User: The target is a heme NO-binding domain-containing protein from Verrucomicrobiota.

Target sequence: MKGLVFTEFLEMVEEKFGLEVLDRLTSLPCLAEGAAYTSVGNYPHGDMFVMLDELHDAVGLPHKALVLAFSGWLFDAFHRIHPEFFGQIKSSFDFLCGIDSVIHTEVRRLYSDARTPNFEARRLSPDQMVMEYSSWRPFADLAEGLILAATSHFKEDVTIDRQEGVTGDGRSARFVLTLSNQVS

Starting binder: HHHLSRRERARRPRRLVFLLDRALRRGSEGMTAEFREELRSLIADLDGSSSSAEEIAALLQEAVRAFAAKGDVEAARFFAELREVVLRKLYQ

Computed backbone of the complex, before any changes:
């Protein structure tokens, strides 16, 4: 997994919880390269789960709450890096349908092994779409959080029905997004 | 034994790498007086025989290039001066 995920995560930890919590996480002896992550490096994705477990213990927040906070942080980072992508897009559905192409381009630049997550977006109607996440990495919670961050950015009332993949291990999930209407 | 524990010695280069990487991600917005002072202090205390010193010199060179490409000559010069300090420690 590209180091950008780790460096953004640790920056969020410092900002939200302070240097003592950051030092606690980066001092864990099992982390690759002594936790000296760089955004361009490659590191085992298991380090993220080790640090999330320790963060949960340190601050007493549920794992999913921490993943959702990080999803919002990553979305804000993406918005900062690619403001041009947002300037012409006025809905979350248009954004999410377009992001599949952008994600493949940007993620291939960041992953040396070209094993990128698959996001497939399919619009069913003006008020409903499906997104399918699949990866060898079990980050469906992060994918859900990024979808939620996108709908929040456009100030839309969207409900998400998450359908687990067969194994339920977070390597695949199907998200049915429904935009709320005044008539419905 | 050492004046610093193994954990404390590993913490200093890790903080340098973290701050340099953050500067590359954040650009000129992150170049506060507090950031520059912390970075100077960590560079001054860097052990030139550390296995991280070459990596830190490489990150400093990347920072010089990135900030010069943005036209931030003051930041580029700041990182170039820090890189000279690290190089002197490597080749003392």
């Amino acid at each position: 997994m590209k180091g950008l995920v780790f460096t953004e995560f640790l920056e969020m930890v410092e900002e939200k919880f302070g240097l003592e919590v950051l030092d606690r996480l980066t001092s864990l002896p099992c982390l690759a390269e002594g936790a000296a992550y760089t955004s361009v490096g490659n590191y085992p994705h298991g380090d993220m789960f080790v640090m999330l477990d320790e963060l949960h213990d340190a601050v007493g927040l549920p794992h999913k709450a921490l993943v959702l906070a990080f999803s919002g942080w990553l979305f804000d980072a993406f918005h900062r890096i690619h403001p041009e992508f947002f300037g012409q897009i006025k809905s979350s559905f248009d954004f999410l349908c377009g992001i599949d192409s952008v994600i493949h381009t940007e993620v291939r630049r960041l992953y040396s092994d070209a094993r990128t997550p698959n996001f497939e977006a399919r619009r069913l109607s003006p008020d409903q779409m499906v997104m399918e996440y699949s990866s060898w990495r079990p980050f469906a919670d992060l994918a859900e959080g990024l979808i939620l961050a996108a709908t929040s950015h456009f100030k839309e009332d969207v409900t998400i029905d998450r359908q687990e993949g067969v194994t339920g291990d977070g390597r695949s999930a199907r998200f049915v997004l429904t935009l709320s209407n005044q008539v419905s | 034994h050492h004046h610093l524990s193994r954990r404390e010695r590993a913490r200093r280069p890790r903080r340098l790498v973290f701050l340099l990487d953050r500067a590359l991600r954040r650009g000129s917005e992150g170049m506060t007086a507090e950031f520059r002072e912390e970075l100077r202090s960590l560079i001054a205390d860097l052990d030139g025989s550390s296995s991280s010193a070459e990596e830190i010199a490489a990150l400093l060179q990347e920072a010089v290039r990135a900030f010069a490409a943005k036209g931030d000559v003051e930041a580029a010069r700041f990182f170039a001066e820090l890189r000279e300090v690290v190089l002197r420690k490597l080749y003392q």

Every structure and binding effect discussed here is a computational prediction, not a measurement.

The first trial is p.Arg14Asn, in the binder's first helix. Arg14 forms a salt bridge with target Asp23, hydrogen-bonds to Thr26 and lies against Ala35 and Ala36. What happens?

Reply: This is expected to reduce affinity sharply, so the starting design remains the running best. No reliable binding pose emerges. Asparagine probably lacks the reach and charge to tie these target residues together.

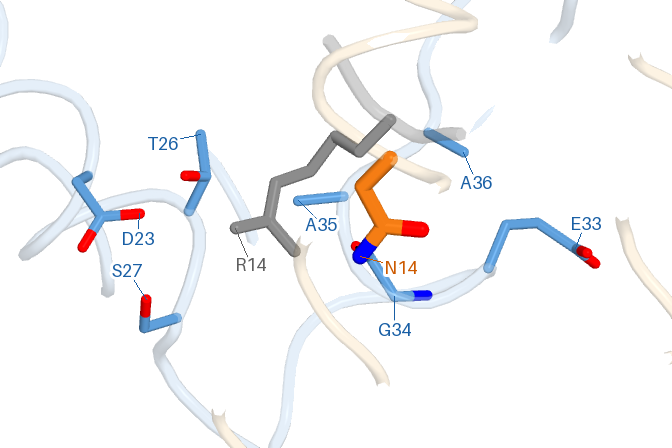
Binder p.Arg14Asn near target Asp23, Thr26, Ala35 and Ala36, with the old side chain gray, the new one orange and target residues blue. In every panel, a dashed line is a polar contact in that particular model; only those that persist from model to model count as bonds in the text.

User: What about p.Val17Ile? Val17, on the same helix, only grazes target Ala36, Tyr37 and Thr38.

Reply: A large gain in affinity is expected, making this the running best. Ile17 rests against target Ala36, and binder Arg11 gains contact with target Asp23. The extra methylene may fill a small gap beside the target's loop.

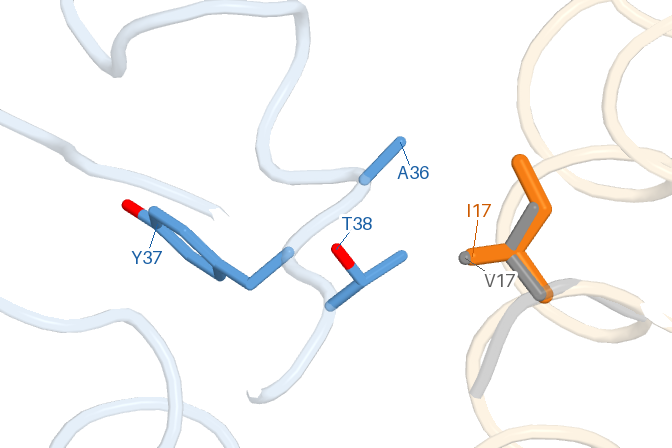
Binder p.Val17Ile beside target Ala36, Tyr37 and Thr38.

User: Next is p.Arg26Tyr. Arg26 pairs with target Glu8 and Glu11 but also sits against target Arg80.

Reply: It is expected to help, and joins Ile17 in the running best. Tyr26 hydrogen-bonds to target Glu8, and binder Arg22 gains a salt bridge to Glu11, although Arg14 loses its bridge to Asp23. Tyrosine plausibly keeps a polar link while removing repulsion from Arg80.

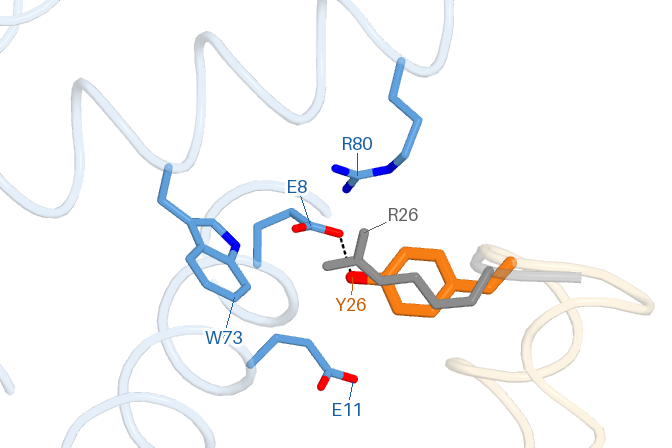
Binder p.Arg26Tyr near target Glu8, Glu11 and Arg80.

User: And p.Gly30Val, in a binder loop with no lasting target contact?

Reply: Predicted affinity is about the same, and the running best stands. Valine also stays clear of the target, and the contact shifts elsewhere seem to matter little.

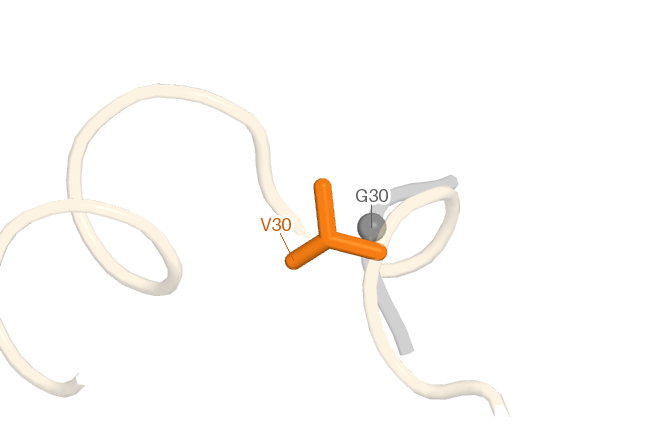
Binder p.Gly30Val, with no target residue close enough to show.

User: In p.Arg25Gly, the original arginine bridges to target Glu8 and Glu11 and leans on Thr7 and Ser39. How does that fare?

Reply: It is expected to hurt badly and is dropped. The binder's placement becomes uncertain. Glycine removes the side chain that made all those contacts, and may also weaken the helix.

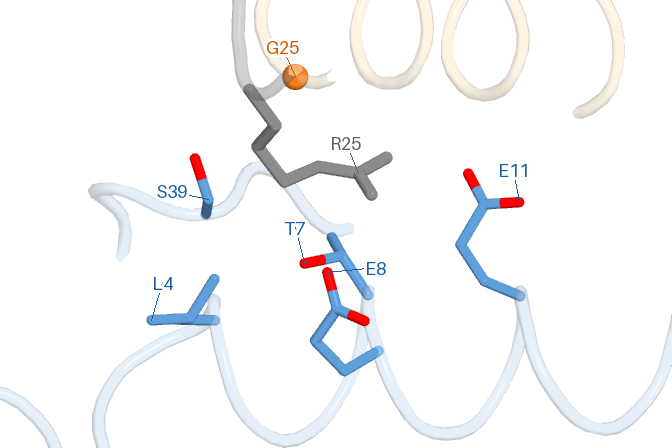
Binder p.Arg25Gly, overlaid on the earlier pose, near target Thr7, Glu8, Glu11 and Ser39.

User: What of p.Arg7Tyr? Arg7, early in the first helix, touches target Ser27.

Reply: The substitution is expected to reduce affinity, so Arg7 stays. Tyr7 still touches target Ser27 and adds a hydrogen bond to Asp23, so the contacts don't explain the decline. Losing positive charge near an acidic residue might contribute.

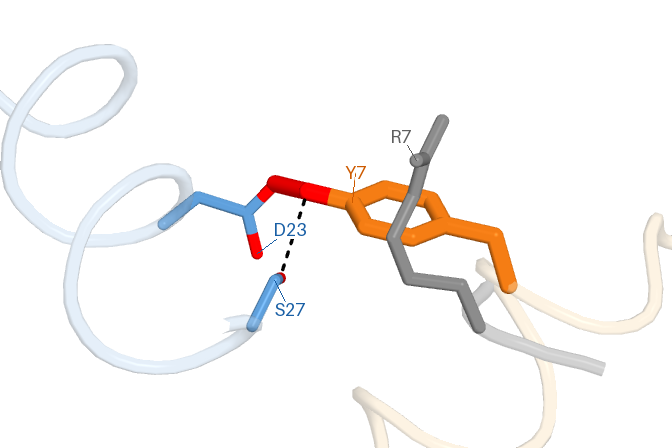
Binder p.Arg7Tyr beside target Asp23 and Ser27.

User: Then comes p.Phe18His/p.Arg22Met. Phe18 nestles against target Thr7, Leu10 and Glu11, while Arg22 forms salt bridges with Glu11 and Glu14.

Reply: Together they are expected to hurt severely, and neither is kept. The complex cannot be modelled with confidence. A more polar ring and a lost charge could each matter, but this trial cannot separate them.

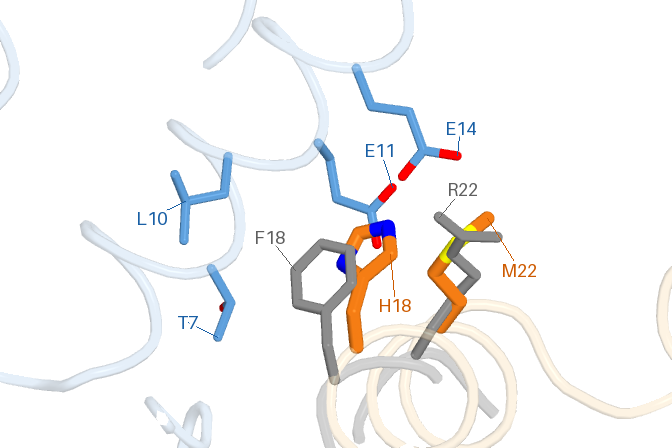
Binder p.Phe18His/p.Arg22Met, overlaid on the earlier pose, near target Thr7, Leu10, Glu11 and Glu14.

User: Does p.Arg40Glu matter? Arg40, in the binder's second helix, has no consistent contact with the target.

Reply: It is expected to hurt and is not retained. Glu40 makes no regular contact either, so any cause is presumably indirect. Reversing the charge may weaken long-range attraction to the acidic target surface.

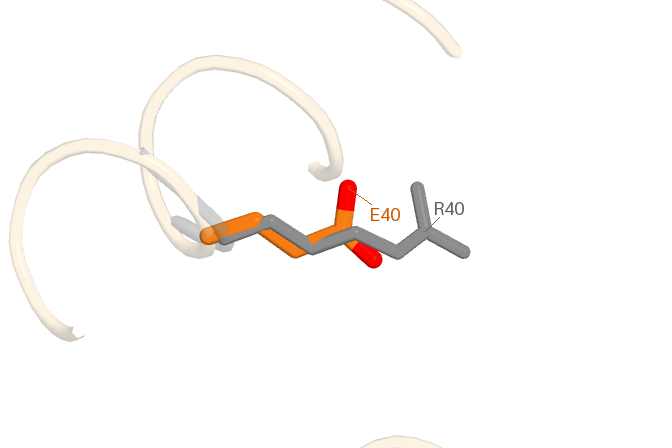
Binder p.Arg40Glu, with no target residue near enough to draw.

User: How about p.Phe18Gln, replacing the ring that meets target Thr7, Leu10 and Glu11?

Reply: A steep fall in affinity is expected, so Phe18 remains. Gln18 hydrogen-bonds to target Glu11 and Glu14 but gives up the ring's packing, and binder Arg7, Arg11 and Arg14 lose contacts. Exposed hydrogen bonds compete with water and probably cannot make up for uncovering Leu10.

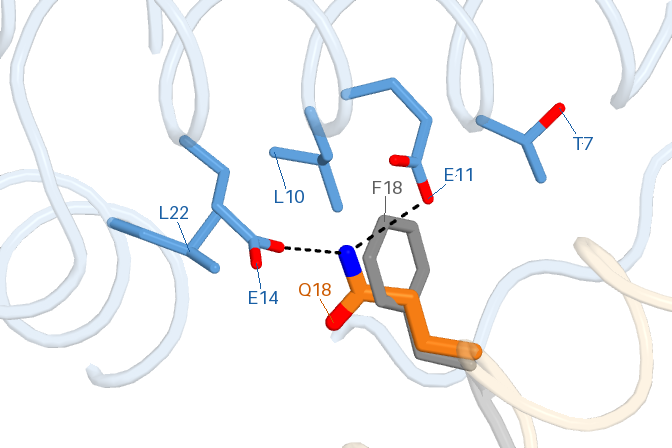
Binder p.Phe18Gln near target Thr7, Leu10, Glu11 and Glu14.

User: Next, p.Arg15Lys. Arg15 forms a salt bridge with target Glu14.

Reply: Despite preserving the charge, this is expected to reduce affinity greatly and is discarded. No convincing pose is found. The bridge may depend on arginine's longer reach and its flat guanidinium group, which can engage both carboxylate oxygens.

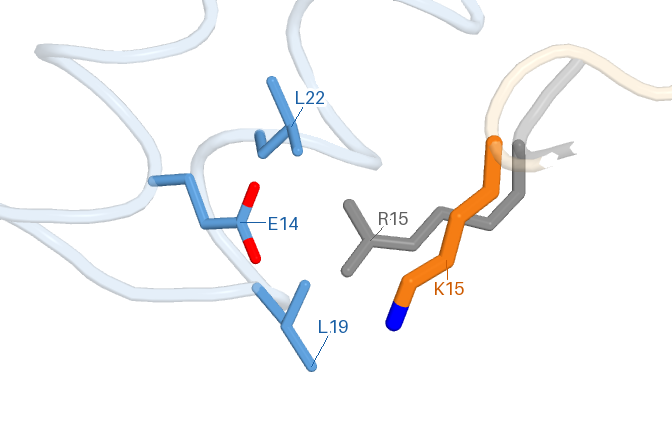
Binder p.Arg15Lys near target Glu14, Leu19 and Leu22.

User: What does p.Arg25Asn do, where the arginine spans target Thr7, Glu8, Glu11 and Ser39?

Reply: It is expected to hurt greatly, leaving the running best unchanged. As with glycine, the binding arrangement is unresolved. A short polar group apparently cannot replace a long cation between two glutamates.

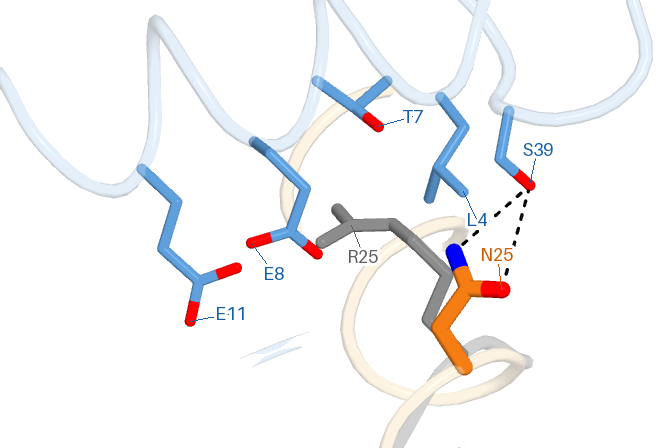
Binder p.Arg25Asn near target Thr7, Glu8, Glu11 and Ser39.

User: And p.Asp21Glu? Asp21 touches target Thr38 and hydrogen-bonds to both the side chain and backbone of Ser39.

Reply: Affinity is expected to drop substantially, so Asp21 is kept. The variant has no dependable pose. One more methylene probably pushes the carboxylate beyond the spot where it can accept both hydrogen bonds.

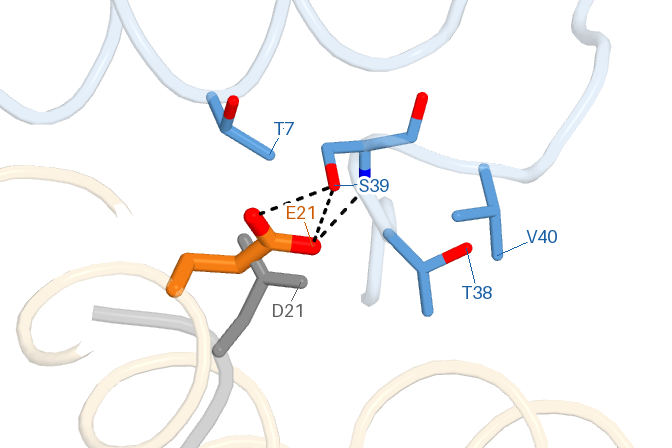
Binder p.Asp21Glu beside target Thr7, Thr38 and Ser39.

User: With p.Tyr26Ser, the residue replaced is the one hydrogen-bonding to target Glu8. What is predicted?

Reply: This is expected to hurt a great deal, and Tyr26 stays. The binder no longer docks convincingly. Serine has a hydroxyl but is probably too short to reach Glu8, suggesting that removing arginine's charge is not enough here.

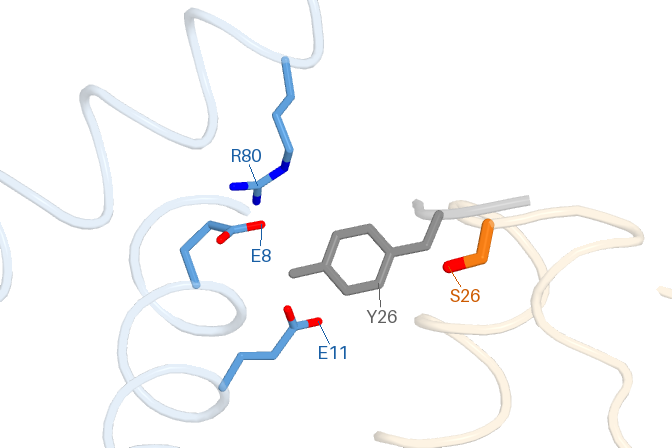
Binder p.Tyr26Ser near target Glu8, Glu11 and Arg80.

User: What about p.Ile17Val, at the residue resting against target Ala36?

Reply: The reversion is expected to reduce affinity heavily and is set aside. With Tyr26 now present, valine leaves the pose in doubt. That supports the idea that isoleucine's extra bulk helps seat the helix.

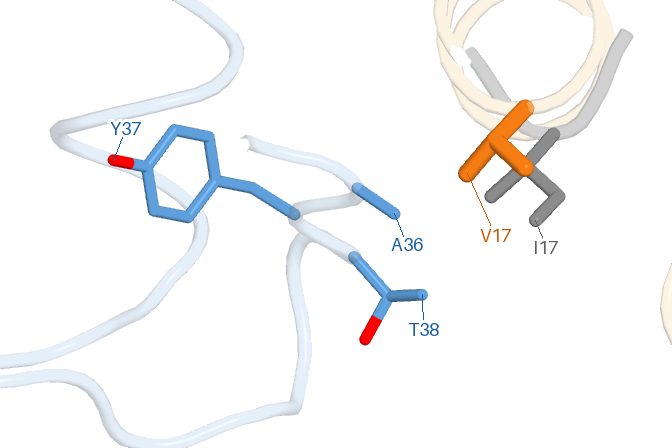
Binder p.Ile17Val beside target Ala36, Tyr37 and Thr38.

User: Now p.Phe18Leu, again at the contact with target Thr7, Leu10 and Glu11.

Reply: It is expected to hurt considerably, so phenylalanine is retained. No trustworthy complex is predicted. Hydrophobicity alone seems insufficient, perhaps because leucine cannot cover this patch as a broad, flat ring does.

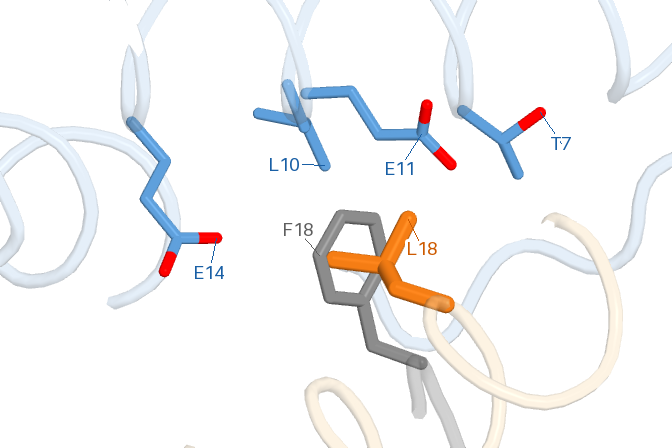
Binder p.Phe18Leu near target Thr7, Leu10, Glu11 and Glu14.

User: What about p.Glu55Lys/p.Ala63Val in the binder's third helix? Glu55 just brushes target Thr38, and Ala63 has no persistent target contact.

Reply: The pair is expected to enhance affinity, and both enter the running best. Lys55 only skims target Ala36 and Thr38, Val63 stays off the interface, and binder Arg25 gains contact with target Leu4. Added positive charge or altered packing within the binder could be responsible, but neither substitution is tested alone.

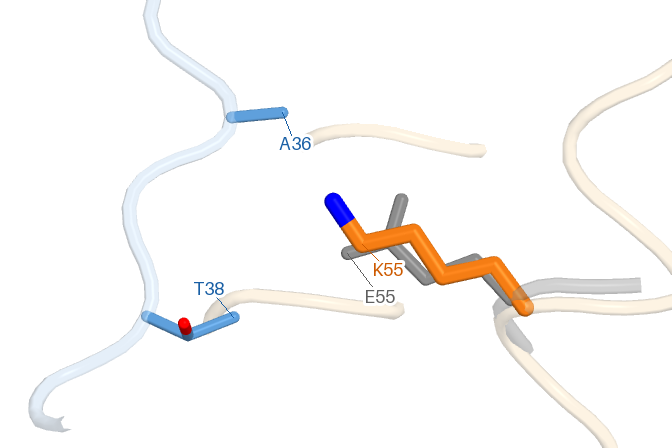
Binder p.Glu55Lys near target Ala36 and Thr38.

User: Next is p.Phe18Arg/p.Tyr26Arg. Phe18 covers target Thr7, Leu10 and Glu11, while Tyr26 hydrogen-bonds to Glu8 and touches Glu11.

Reply: These are expected to reduce affinity, and the running best holds. Arg18 touches target Leu10 and bridges to Glu11 and Glu14, while Arg26 pairs with Glu11 but sits near Arg80. Binder Lys55 also gains a bridge to target Glu33. Lost ring packing and renewed repulsion may outweigh the new salt bridges, though the two substitutions' shares are unclear.

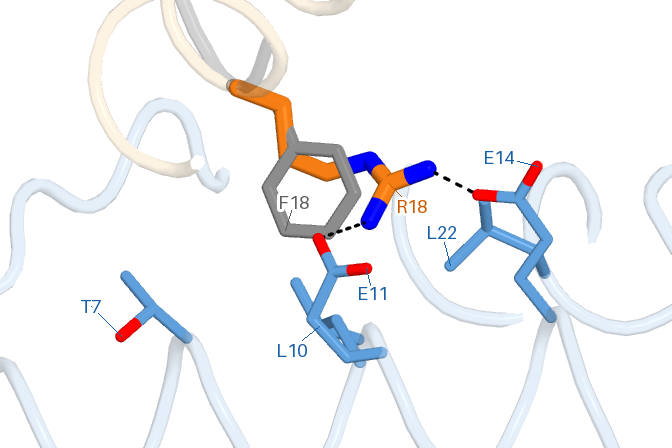
Binder p.Phe18Arg near target Thr7, Leu10, Glu11 and Glu14.

User: And p.Glu54Pro? Glu54, in the third helix, makes no sustained target contact.

Reply: Expected affinity is essentially unchanged, and the substitution is not carried forward. Pro54 also stays off the interface. Proline may be tolerated because it falls near the start of the helix.

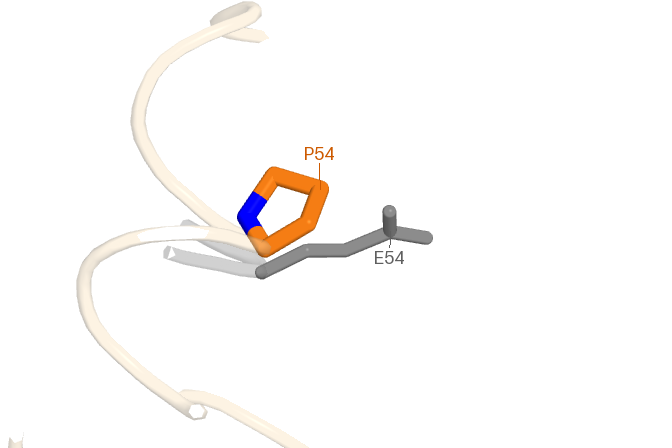
Binder p.Glu54Pro, with no target residue close enough to appear.

User: Which design is best overall, and what does this target want?

Reply: The best carries p.Val17Ile/p.Arg26Tyr/p.Glu55Lys/p.Ala63Val. It has a confidently modelled interface and is expected to bind much more strongly than the starting design.

Final binder: HHHLSRRERARRPRRLIFLLDRALRYGSEGMTAEFREELRSLIADLDGSSSSAEKIAALLQEVVRAFAAKGDVEAARFFAELREVVLRKLYQ

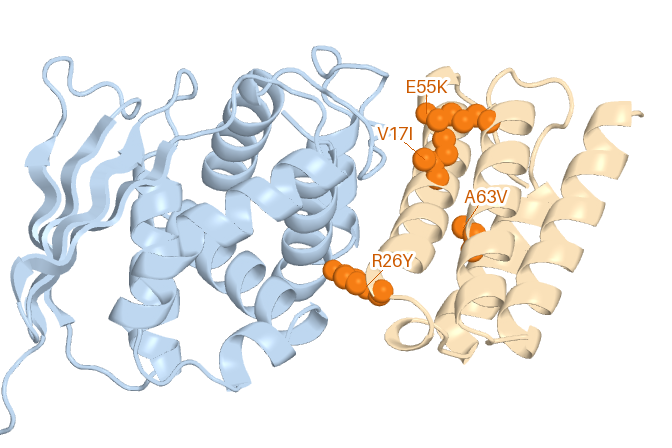
The final complex, with the target pale blue, the binder pale orange and side chains that differ from the start as orange spheres.

The predictions favor an interface carried by the binder's first helix. Arginines at 15, 22 and 25 meet target Glu8, Glu11 and Glu14, while Arg14 reaches Thr26, Ala35 and Ala36. Among them, position 18 prefers phenylalanine against target Leu10, position 17 prefers isoleucine beside the Ala36 loop, and position 21 needs the short aspartate for Ser39. At 26, tyrosine offers reach to Glu8 without placing positive charge beside Arg80. Lys55 and Val63 are favored as a pair.

The predictions argue against shortening the interface arginines, trading the rings for other side chains merely to add polar contacts, or making position 40 acidic. Even conservative substitutions at 15, 17 and 21 are expected to be costly, so length and shape appear to matter as much as chemical class.